Interviewer: The target is a DUF3244 domain-containing protein from Bacteroidales: MKKLLTIFLMIMAVAIQSFADETKTSPSTEKVGLDYKNSNQSVPTHRAPARIDLNVYYDAEAQIITVTYSGKADGDVYLYLNETLVDYDTEINTSFSLPSPTGLYRIEIITDNWTASGYLEL

The starting minibinder is: NIPPIPPPVYSINDLPEEEKKEVEKKRKIRKYMKAIKKILKKLSKIGKILFVFLIILYIYDIGGEEAEMMIEMLLILLFKSLQ

Backbone model:
């Protein structure tokens, strides 16, 4: 049963790609991190070793968590709310809009050589 | 109001064997997610939805411990790409 469903969906995906081959570019978003908001609560904490410049900021007014990393490692970032994955990015330098003003957030950063995690309870 | 998230960083070599296996699995998943993200950038909105839905059904059919997490990750990538 499930394999038949998968095959049908593959066929439909191919068909729709053939029909809907339109590339809509949205040229109105060329902003880079120059406009990121500095939080009044930003705490420049440097408990990280000198070889890993990783910082996580929480902006309570905007409800955004920002991860900054100036190193060369390739990794991704996971955001959990009450142990449910609610956001994910394939780049370490990222920002997440928080879907809830309350709950236990956990951020997890995983690279080939190191991992980092932290909690934020709201 | 709430203090910032402290960023404790651990070398993967310092992790127990069990956690090292999890990291290796997530490293493989990351490579797939990056490739999928590149493909999503080239697809129309309808194409993105169908491509991700197809991948999710394929992953669900194969199963495995990480299937649910991979599905959640794919949905998140799709949502962000549609914005």
């Amino acid at each position: 049963m499930k394999k038949l469903l998968t095959i049908f969906l593959m066929i439909m995906a191919v068909a729709i790609q053939s029909f809907a081959d339109e590339t809509k570019t949205s040229p109105s978003t060329e902003k880079v991190g120059l406009d990121y908001k500095n939080s009044n609560q930003s705490v420049p904490t440097h408990r990280a070793p000198a070889r890993i410049d990783l910082n996580v900021y929480y902006d309570a007014e905007a409800q955004i968590i920002t991860v900054t990393y100036s190193g060369k490692a390739d990794g991704d970032v996971y955001l959990y709310l009450n142990e449910t994955l609610v956001d994910y990015d394939t780049e370490i330098n990222t920002s997440f809009s928080l879907p809830s003003p309350t709950g236990l957030y956990r951020i997890e950063i995983i690279t080939d050589n190191w991992t980092a995690s932290g909690y934020l309870e709201l | 109001n709430i203090p910032p998230i402290p960023p404790p960083v651990y070398s993967i070599n310092d992790l127990p064997e069990e956690e090292k296996k999890e990291v290796e699995k997530k490293r493989k998943i990351r490579k797939y997610m990056k490739a999928i993200k590149k493909i999503l950038k080239k697809l129309s909105k309808i194409g993105k939805i169908l491509f991700v839905f197809l991948i999710i059904l394929y992953i669900y059919d194969i199963g495995g411990e990480e299937a649910e997490m991979m599905i959640e990750m794919l949905l998140i990538l799709l949502f962000k790409s549609l914005q």

Designer: Every structure and binding outcome here comes from computational prediction rather than measurement.

Interviewer: The binder's Ile76, in helix 3, rests against target Leu85, Asp87 and Tyr88. Its Asn1 grazes target Ala60, while Ile46 and Leu57 in helix 2 lack steady contacts. Does Asn1Asp/Ile46His/Leu57Met/Ile76Trp improve binding?

Designer: No, predicted binding is far worse, so the start remains the running best. The binder shifts, Trp76 meets only target Val86, and binder Lys80 loses its hydrogen bond to the target's Tyr88 backbone. Tryptophan may be too bulky here, though its effect isn't isolated.

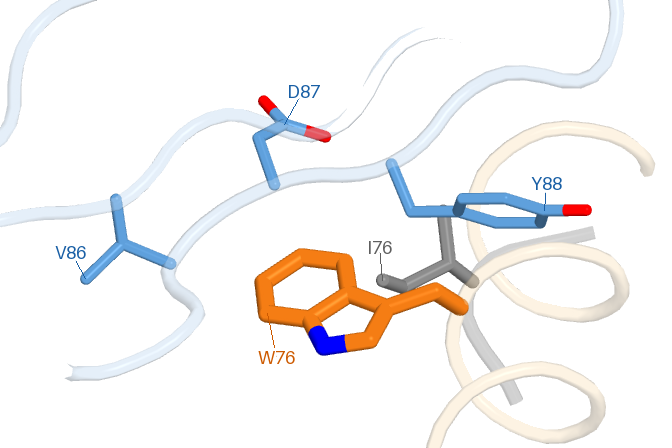
Ile76Trp near target Val86, Asp87 and Tyr88, with the old side chain gray, the new one orange and target residues blue. Each close-up shows one of several predicted models, with close polar atoms joined by dashes; the text goes by what most predictions agree on, which may be fewer bonds.

Interviewer: The binder's Tyr60, in helix 2, has no steady partner, and Asn1 has only its glancing contact. Can you tell me whether Asn1His/Tyr60His damages the interface?

Designer: No, predicted binding holds, but neither swap is kept. The pose moves and His60 meets Lys3 and Ile7 on the target's N-terminal helix, apparently adding little.

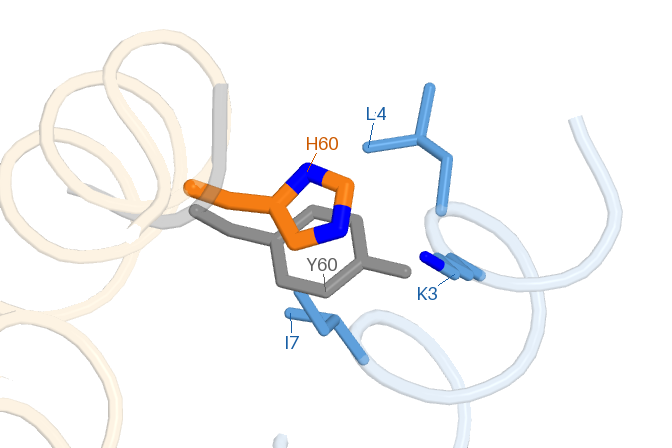
Tyr60His beside target Lys3, Leu4 and Ile7.

Interviewer: Phe51, Leu57 and Tyr60 in binder helix 2 all lack steady contacts. Is Phe51Ile/Leu57Val/Tyr60Arg better, worse or the same as the running best?

Designer: Worse, by prediction, so it is dropped. None of the new side chains engages the target. In a shifted pose, binder Arg27 gains a salt bridge to target Asp112, while binder Arg30 loses its hydrogen bond to the target's Ile110 backbone. These mixed changes don't clearly explain the decline.

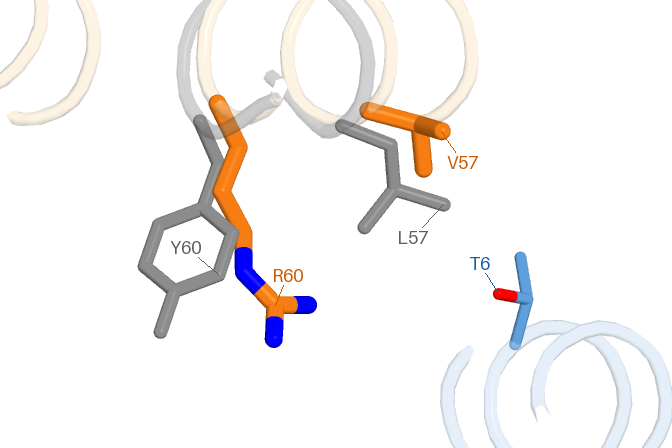
Tyr60Arg and Leu57Val with target Thr6.

Interviewer: Pro8, in the binder's strand, brushes target residues 115 to 117. Its helix 1 residue Arg27 lies against target Asp112, and its helix 3 residue Met73 against target Tyr78 and Tyr88. How should Pro8Gly/Arg27Lys/Met73Leu rank against the running best?

Designer: Above it in predicted binding, and all three swaps carry forward. The pose adjusts, and Gly8 forms a backbone hydrogen bond with target Ser117. Lys27 bonds to the target's Asp112 backbone, and Leu73 adds target Leu85 to the tyrosine contacts. Glycine has the backbone NH that proline lacks, which plausibly helps strand pairing, but no swap can take sole credit.

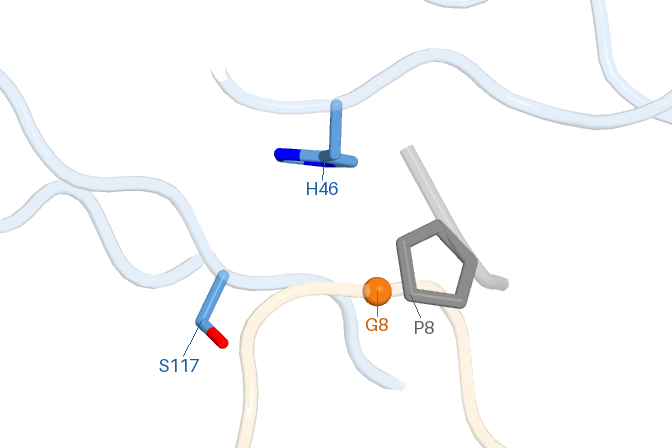
Pro8Gly with target His46 and Ser117.

Interviewer: Binder Lys31, in helix 1, skims target Asp112, and binder Phe79, in helix 3, sits against target Val14 and Gln17. Does Lys31Pro/Phe79Arg improve binding?

Designer: Yes, it is predicted to, and this becomes the running best. Pro31 has no steady contact. Arg79 keeps target Val14, hydrogen bonds to the Val86 backbone and forms a salt bridge with Asp87. Binder helix 2 also gains contacts with target Ile7, Ile11 and Phe19. Arginine's long stem and charged tip may suit this boundary between hydrophobic and acidic surfaces, though the swaps aren't tested separately.

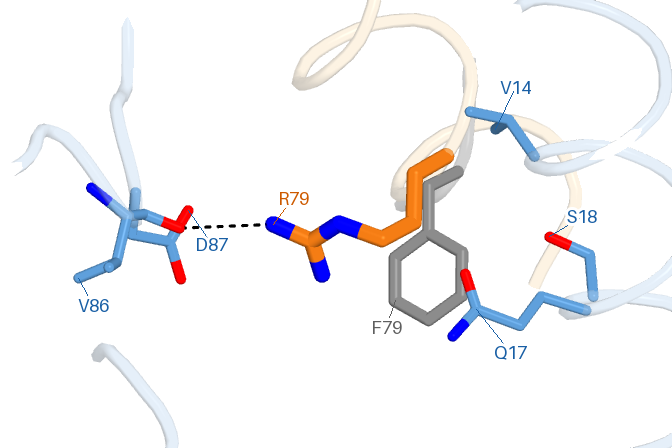
Phe79Arg among target Val14, Gln17, Ser18, Val86 and Asp87.

Interviewer: The binder's strand residue Ser11 lightly touches target Asn113 and Trp114, while its helical Lys20 and Ile62 have no steady partners. Would Ser11Met/Lys20Arg/Ile62Lys damage the interface?

Designer: No, binding is expected to hold, and the running best stays. Met11 settles against target Asn113, but that extra packing seems insufficient to matter here.

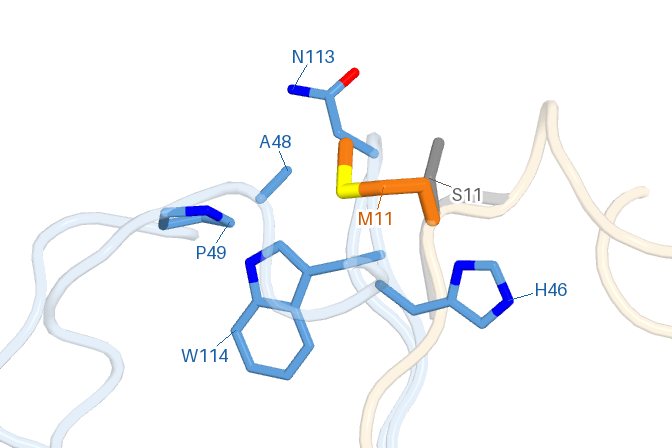
Ser11Met near target Pro49, Asn113 and Trp114.

Interviewer: Binder Leu73 now contacts target Tyr78 and Tyr88, and Ile56 in helix 2 contacts target Ile7 and Ile11. Binder Ser11 keeps its light touch, and Lys28 in helix 1 is unengaged. Is Ser11Met/Lys28Arg/Ile56Val/Leu73Thr better, worse or the same?

Designer: About the same in the predictions, so it isn't kept. Met11 again meets target Asn113, while the smaller Thr73 and Val56 retain only target Tyr88 and Ile7, respectively. Both positions appear to tolerate trimming, unless gains elsewhere mask a cost.

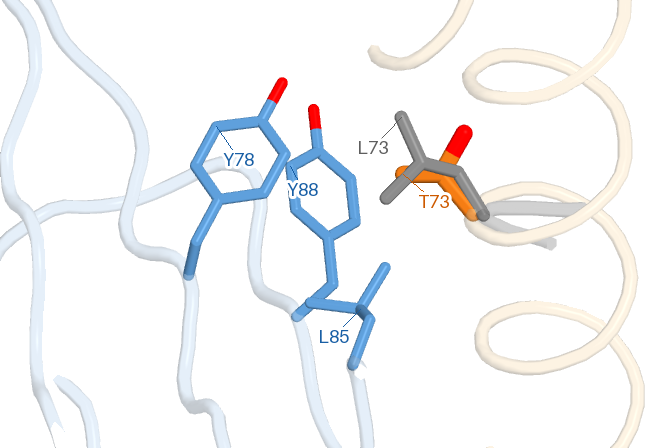
Leu73Thr beside target Tyr78, Leu85 and Tyr88.

Interviewer: In binder helix 3, Met69 has no steady contact and Glu72 grazes target Leu85. With the same swaps at 11 and 28, where does Ser11Met/Lys28Arg/Met69Leu/Glu72Gln rank?

Designer: Above the running best in modelled binding, and it takes over. Met11 now reaches target Arg47 as well as Asn113, while Leu69 and Gln72 only skim the target around Leu85. Ser11Met and Lys28Arg have already appeared without a gain, so the helix 3 swaps or the combination may matter. Removing a negative charge near an acidic face could help, but the contacts don't settle it.

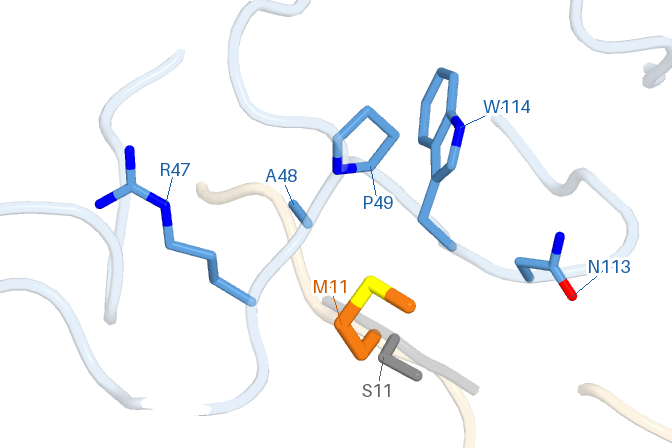
Ser11Met with target Arg47, Asn113 and Trp114.

Interviewer: The binder's loop residue Ile5 lies on target Tyr119 and Leu120, while its helical Glu22 and Ile55 lack steady partners. Does Ile5Leu/Glu22Tyr/Ile55Val improve binding?

Designer: No, it is predicted to be roughly neutral and is set aside. Tyr22 hydrogen bonds to target Tyr80 and Glu108, while Leu5 trades its packing for a backbone hydrogen bond to target Tyr119. Gains and losses may cancel.

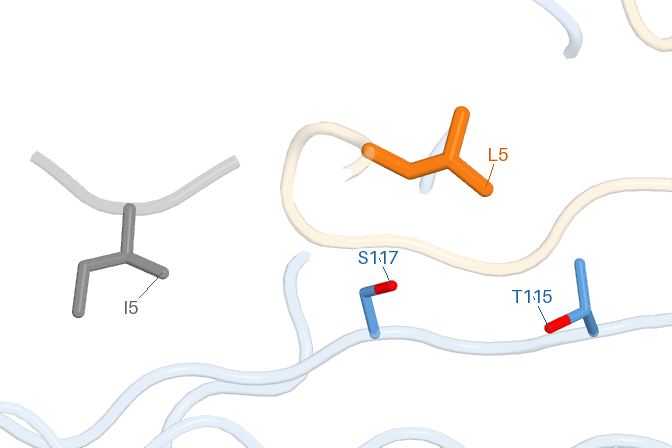
Ile5Leu with target Thr115 and Ser117.

Interviewer: Binder Ile5 still has that packing, and Tyr58 in helix 2 has none. Can you tell me whether Ile5Leu/Tyr58Lys harms the interface?

Designer: No, computed binding holds, leaving the running best unchanged. Leu5 keeps target Tyr119 but loses Leu120, and Lys58 finds no partner. The loop's exact fit seems unimportant.

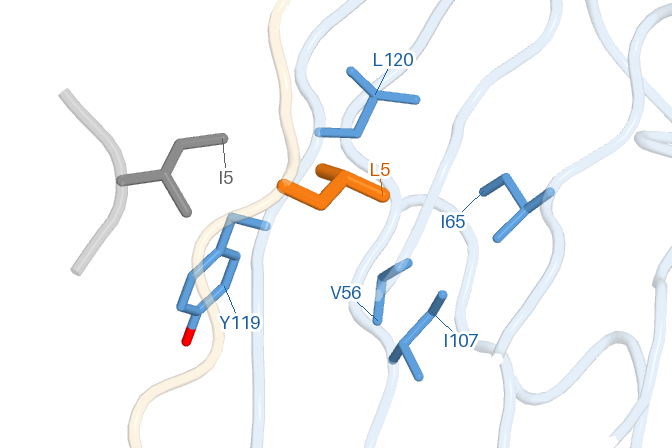
Ile5Leu near target Ile107, Tyr119 and Leu120.

Interviewer: The binder's Ile2, in that loop, and Leu50, in helix 2, make no steady contact, while its Ile56 touches target Ile7. Is Ile2Pro/Leu50Ile/Ile56Val better, worse or the same?

Designer: The same, as predicted binding goes, and nothing carries forward. Val56 still reaches target Ile7 and the others remain unengaged, which probably explains the tie.

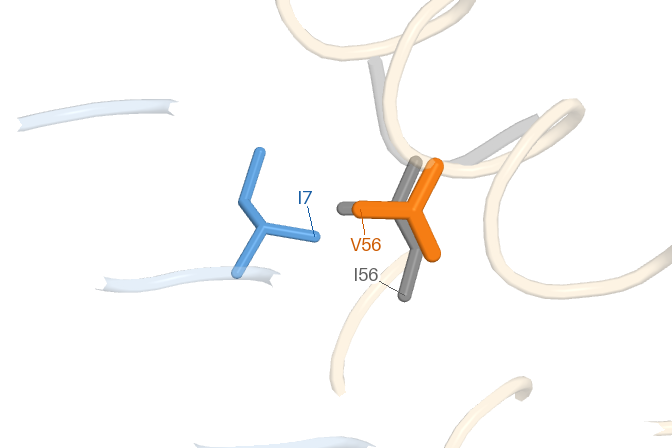
Ile56Val beside target Ile7.

Interviewer: Binder Lys26, in helix 1, forms a salt bridge with target Glu108, hydrogen bonds to Tyr80 and lies across Tyr78 and Ile110. In helix 3, binder Leu73 contacts target Tyr78 and Tyr88, and binder Lys80 pairs with target Asp87 and Asp89. How should Lys26Ser/Leu73Asp/Lys80Asp rank?

Designer: Far below the running best in predicted binding, so it is discarded. Its pose is too uncertain to read contacts from. Serine probably cannot span lysine's reach, and the aspartates would bring negative charge to aromatic and acidic surfaces, though the blame can't be apportioned.

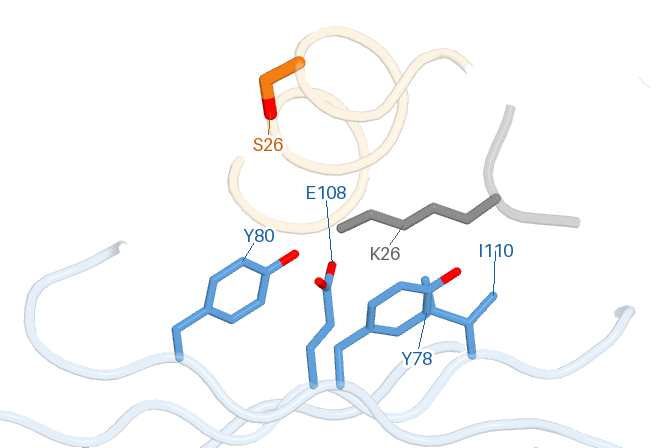
Lys26Ser laid onto the earlier design's pose, with target Tyr78, Tyr80, Glu108 and Ile110.

Interviewer: Binder Ile5 contacts target Tyr119 and Leu120, and binder Met11 contacts target Arg47 and Asn113. The binder's loop residue Pro6 is unengaged, and its Val52, in helix 2, brushes target Ile11. Does Ile5Tyr/Pro6Leu/Met11Ser/Val52Tyr improve binding?

Designer: No, it worsens predicted binding and isn't kept. Tyr5 retains target Tyr119 and Leu6 finds target Pro44 and Thr45, but Ser11 makes only faint contact and Tyr52 nothing steady. The pose shifts, taking binder Ile49 and Phe53 off the target's helix. Lost packing in several places may add up.

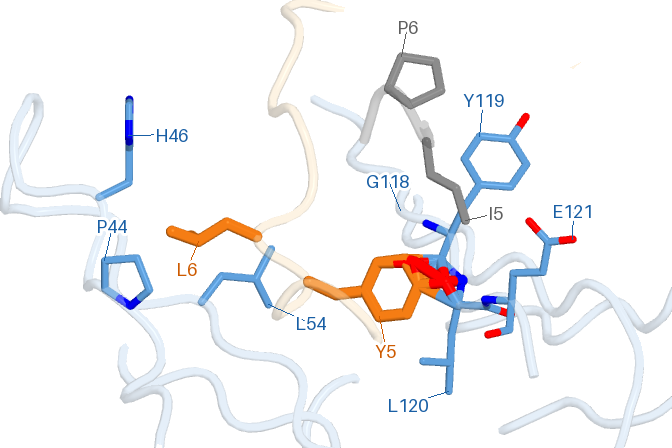
Ile5Tyr and Pro6Leu near target Pro44, Tyr119 and Leu120.

Interviewer: In the binder's loops, Pro7 rests on target Gly33, Leu34 and Asp35, and Asp14 has no steady partner. Would Pro7Tyr/Asp14Gln damage the interface?

Designer: No, modelled binding holds, and the running best stands. Tyr7 instead lies against target Leu54 and hydrogen bonds to its backbone, while binder Ile5 gains target Val56, Tyr58 and Ile65. The loop seems to find an equally useful resting place.

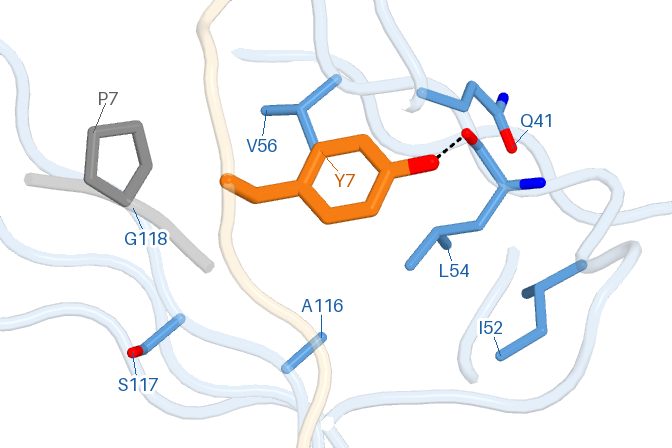
Pro7Tyr with target Ile52, Leu54 and Val56.

Interviewer: Binder Leu74, in helix 3, lacks steady contacts, and Ile5 remains on target Tyr119 and Leu120. Is Ile5Leu/Leu74Ala better, worse or the same?

Designer: About the same by prediction, so neither swap stays. Leu5 makes a backbone hydrogen bond to target Tyr119, and Ala74 is unengaged. Binder Lys80 loses its salt bridge to target Asp89, suggesting that this particular pairing can be spared.

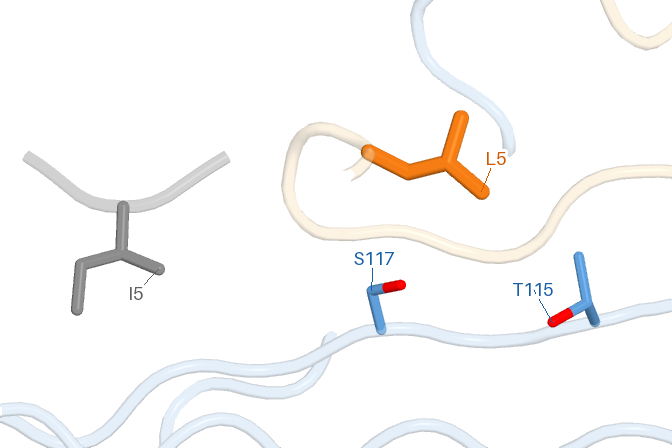
Ile5Leu alongside target Thr115 and Ser117.

Interviewer: Along the target's helix, binder Phe53 covers Ile7, Phe8 and Ile11, binder Tyr60 covers Lys3 and Ile7, and binder Leu75 covers Met10, Ile11 and Val14. Where does Phe53Met/Tyr60Gln/Leu75Phe rank?

Designer: Level with the running best in predicted binding, and it isn't adopted. The pose moves and all three positions lose steady contact, so packing against that helix probably contributes less than its extent suggests.

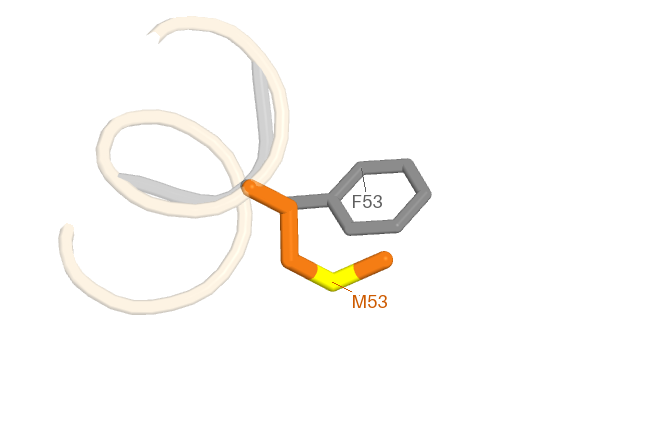
Phe53Met, with the old binder laid onto the new pose and no target residue close enough to draw.

Interviewer: Binder Pro7 sits on target residues 33 to 35, and binder Ile76 on target Leu85, Asp87 and Tyr88. Does Pro7Ser/Ile76Met improve binding?

Designer: No, predicted binding is worse, and both swaps are dropped. Ser7 only grazes the target, while Met76 touches target Leu85, Val86 and Asp87 but misses Tyr88. Tryptophan misses it too, so compact, branched isoleucine may fit best, though neither design isolates position 76.

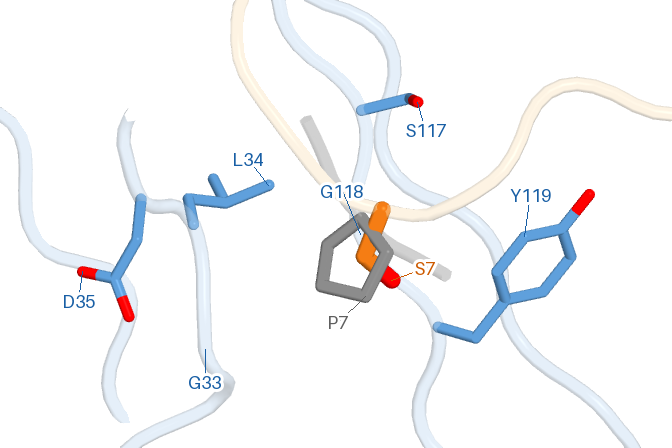
Pro7Ser near target Gly33, Leu34, Asp35 and Ser117.

Interviewer: Which design comes out best overall?

Designer: The one carrying Pro8Gly/Ser11Met/Arg27Lys/Lys28Arg/Lys31Pro/Met69Leu/Glu72Gln/Met73Leu/Phe79Arg. It is predicted to bind far better than the start, with a confidently modelled interface.

Its sequence is: NIPPIPPGVYMINDLPEEEKKEVEKKKRIRPYMKAIKKILKKLSKIGKILFVFLIILYIYDIGGEEAELMIQLLLILLRKSLQ

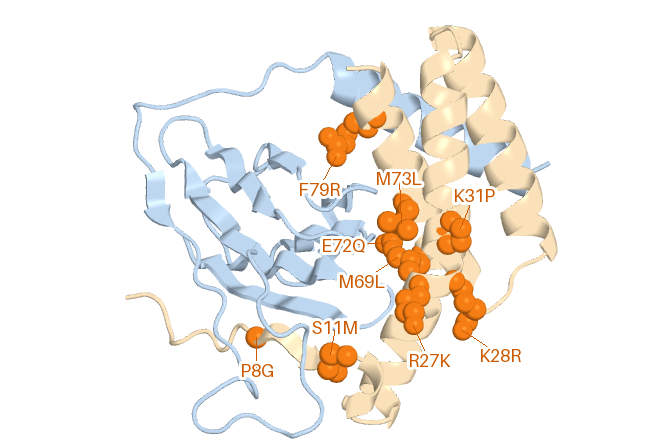
The final complex, with the target pale blue, the binder pale orange and side chains that differ from the start as orange spheres.

Interviewer: What does this target want from a binder?

Designer: The predictions favor a binder strand whose Gly8, Tyr10 and adjoining Ile12 pair through their backbones with target Ser117, Thr115 and Asn113. They also favor long, positive side chains facing the target's acids: binder Lys26 at Glu108, Arg30 at Asp112, Lys34 at Asp74, and Lys37, Arg79 and Lys80 around Asp87 and Asp89. Hydrophobic binder residues Met33, Leu73, Ile76 and Leu77 gather on target Tyr88. The binder's N-terminal loop and its contacts with the target's helix appear more forgiving.

Since the swaps come in groups, the cautions are inferences. The predictions favor avoiding proline at binder position 8, longer or bulkier replacements for Ile76, and the combination of a shortened residue 26 with acids at 73 and 80.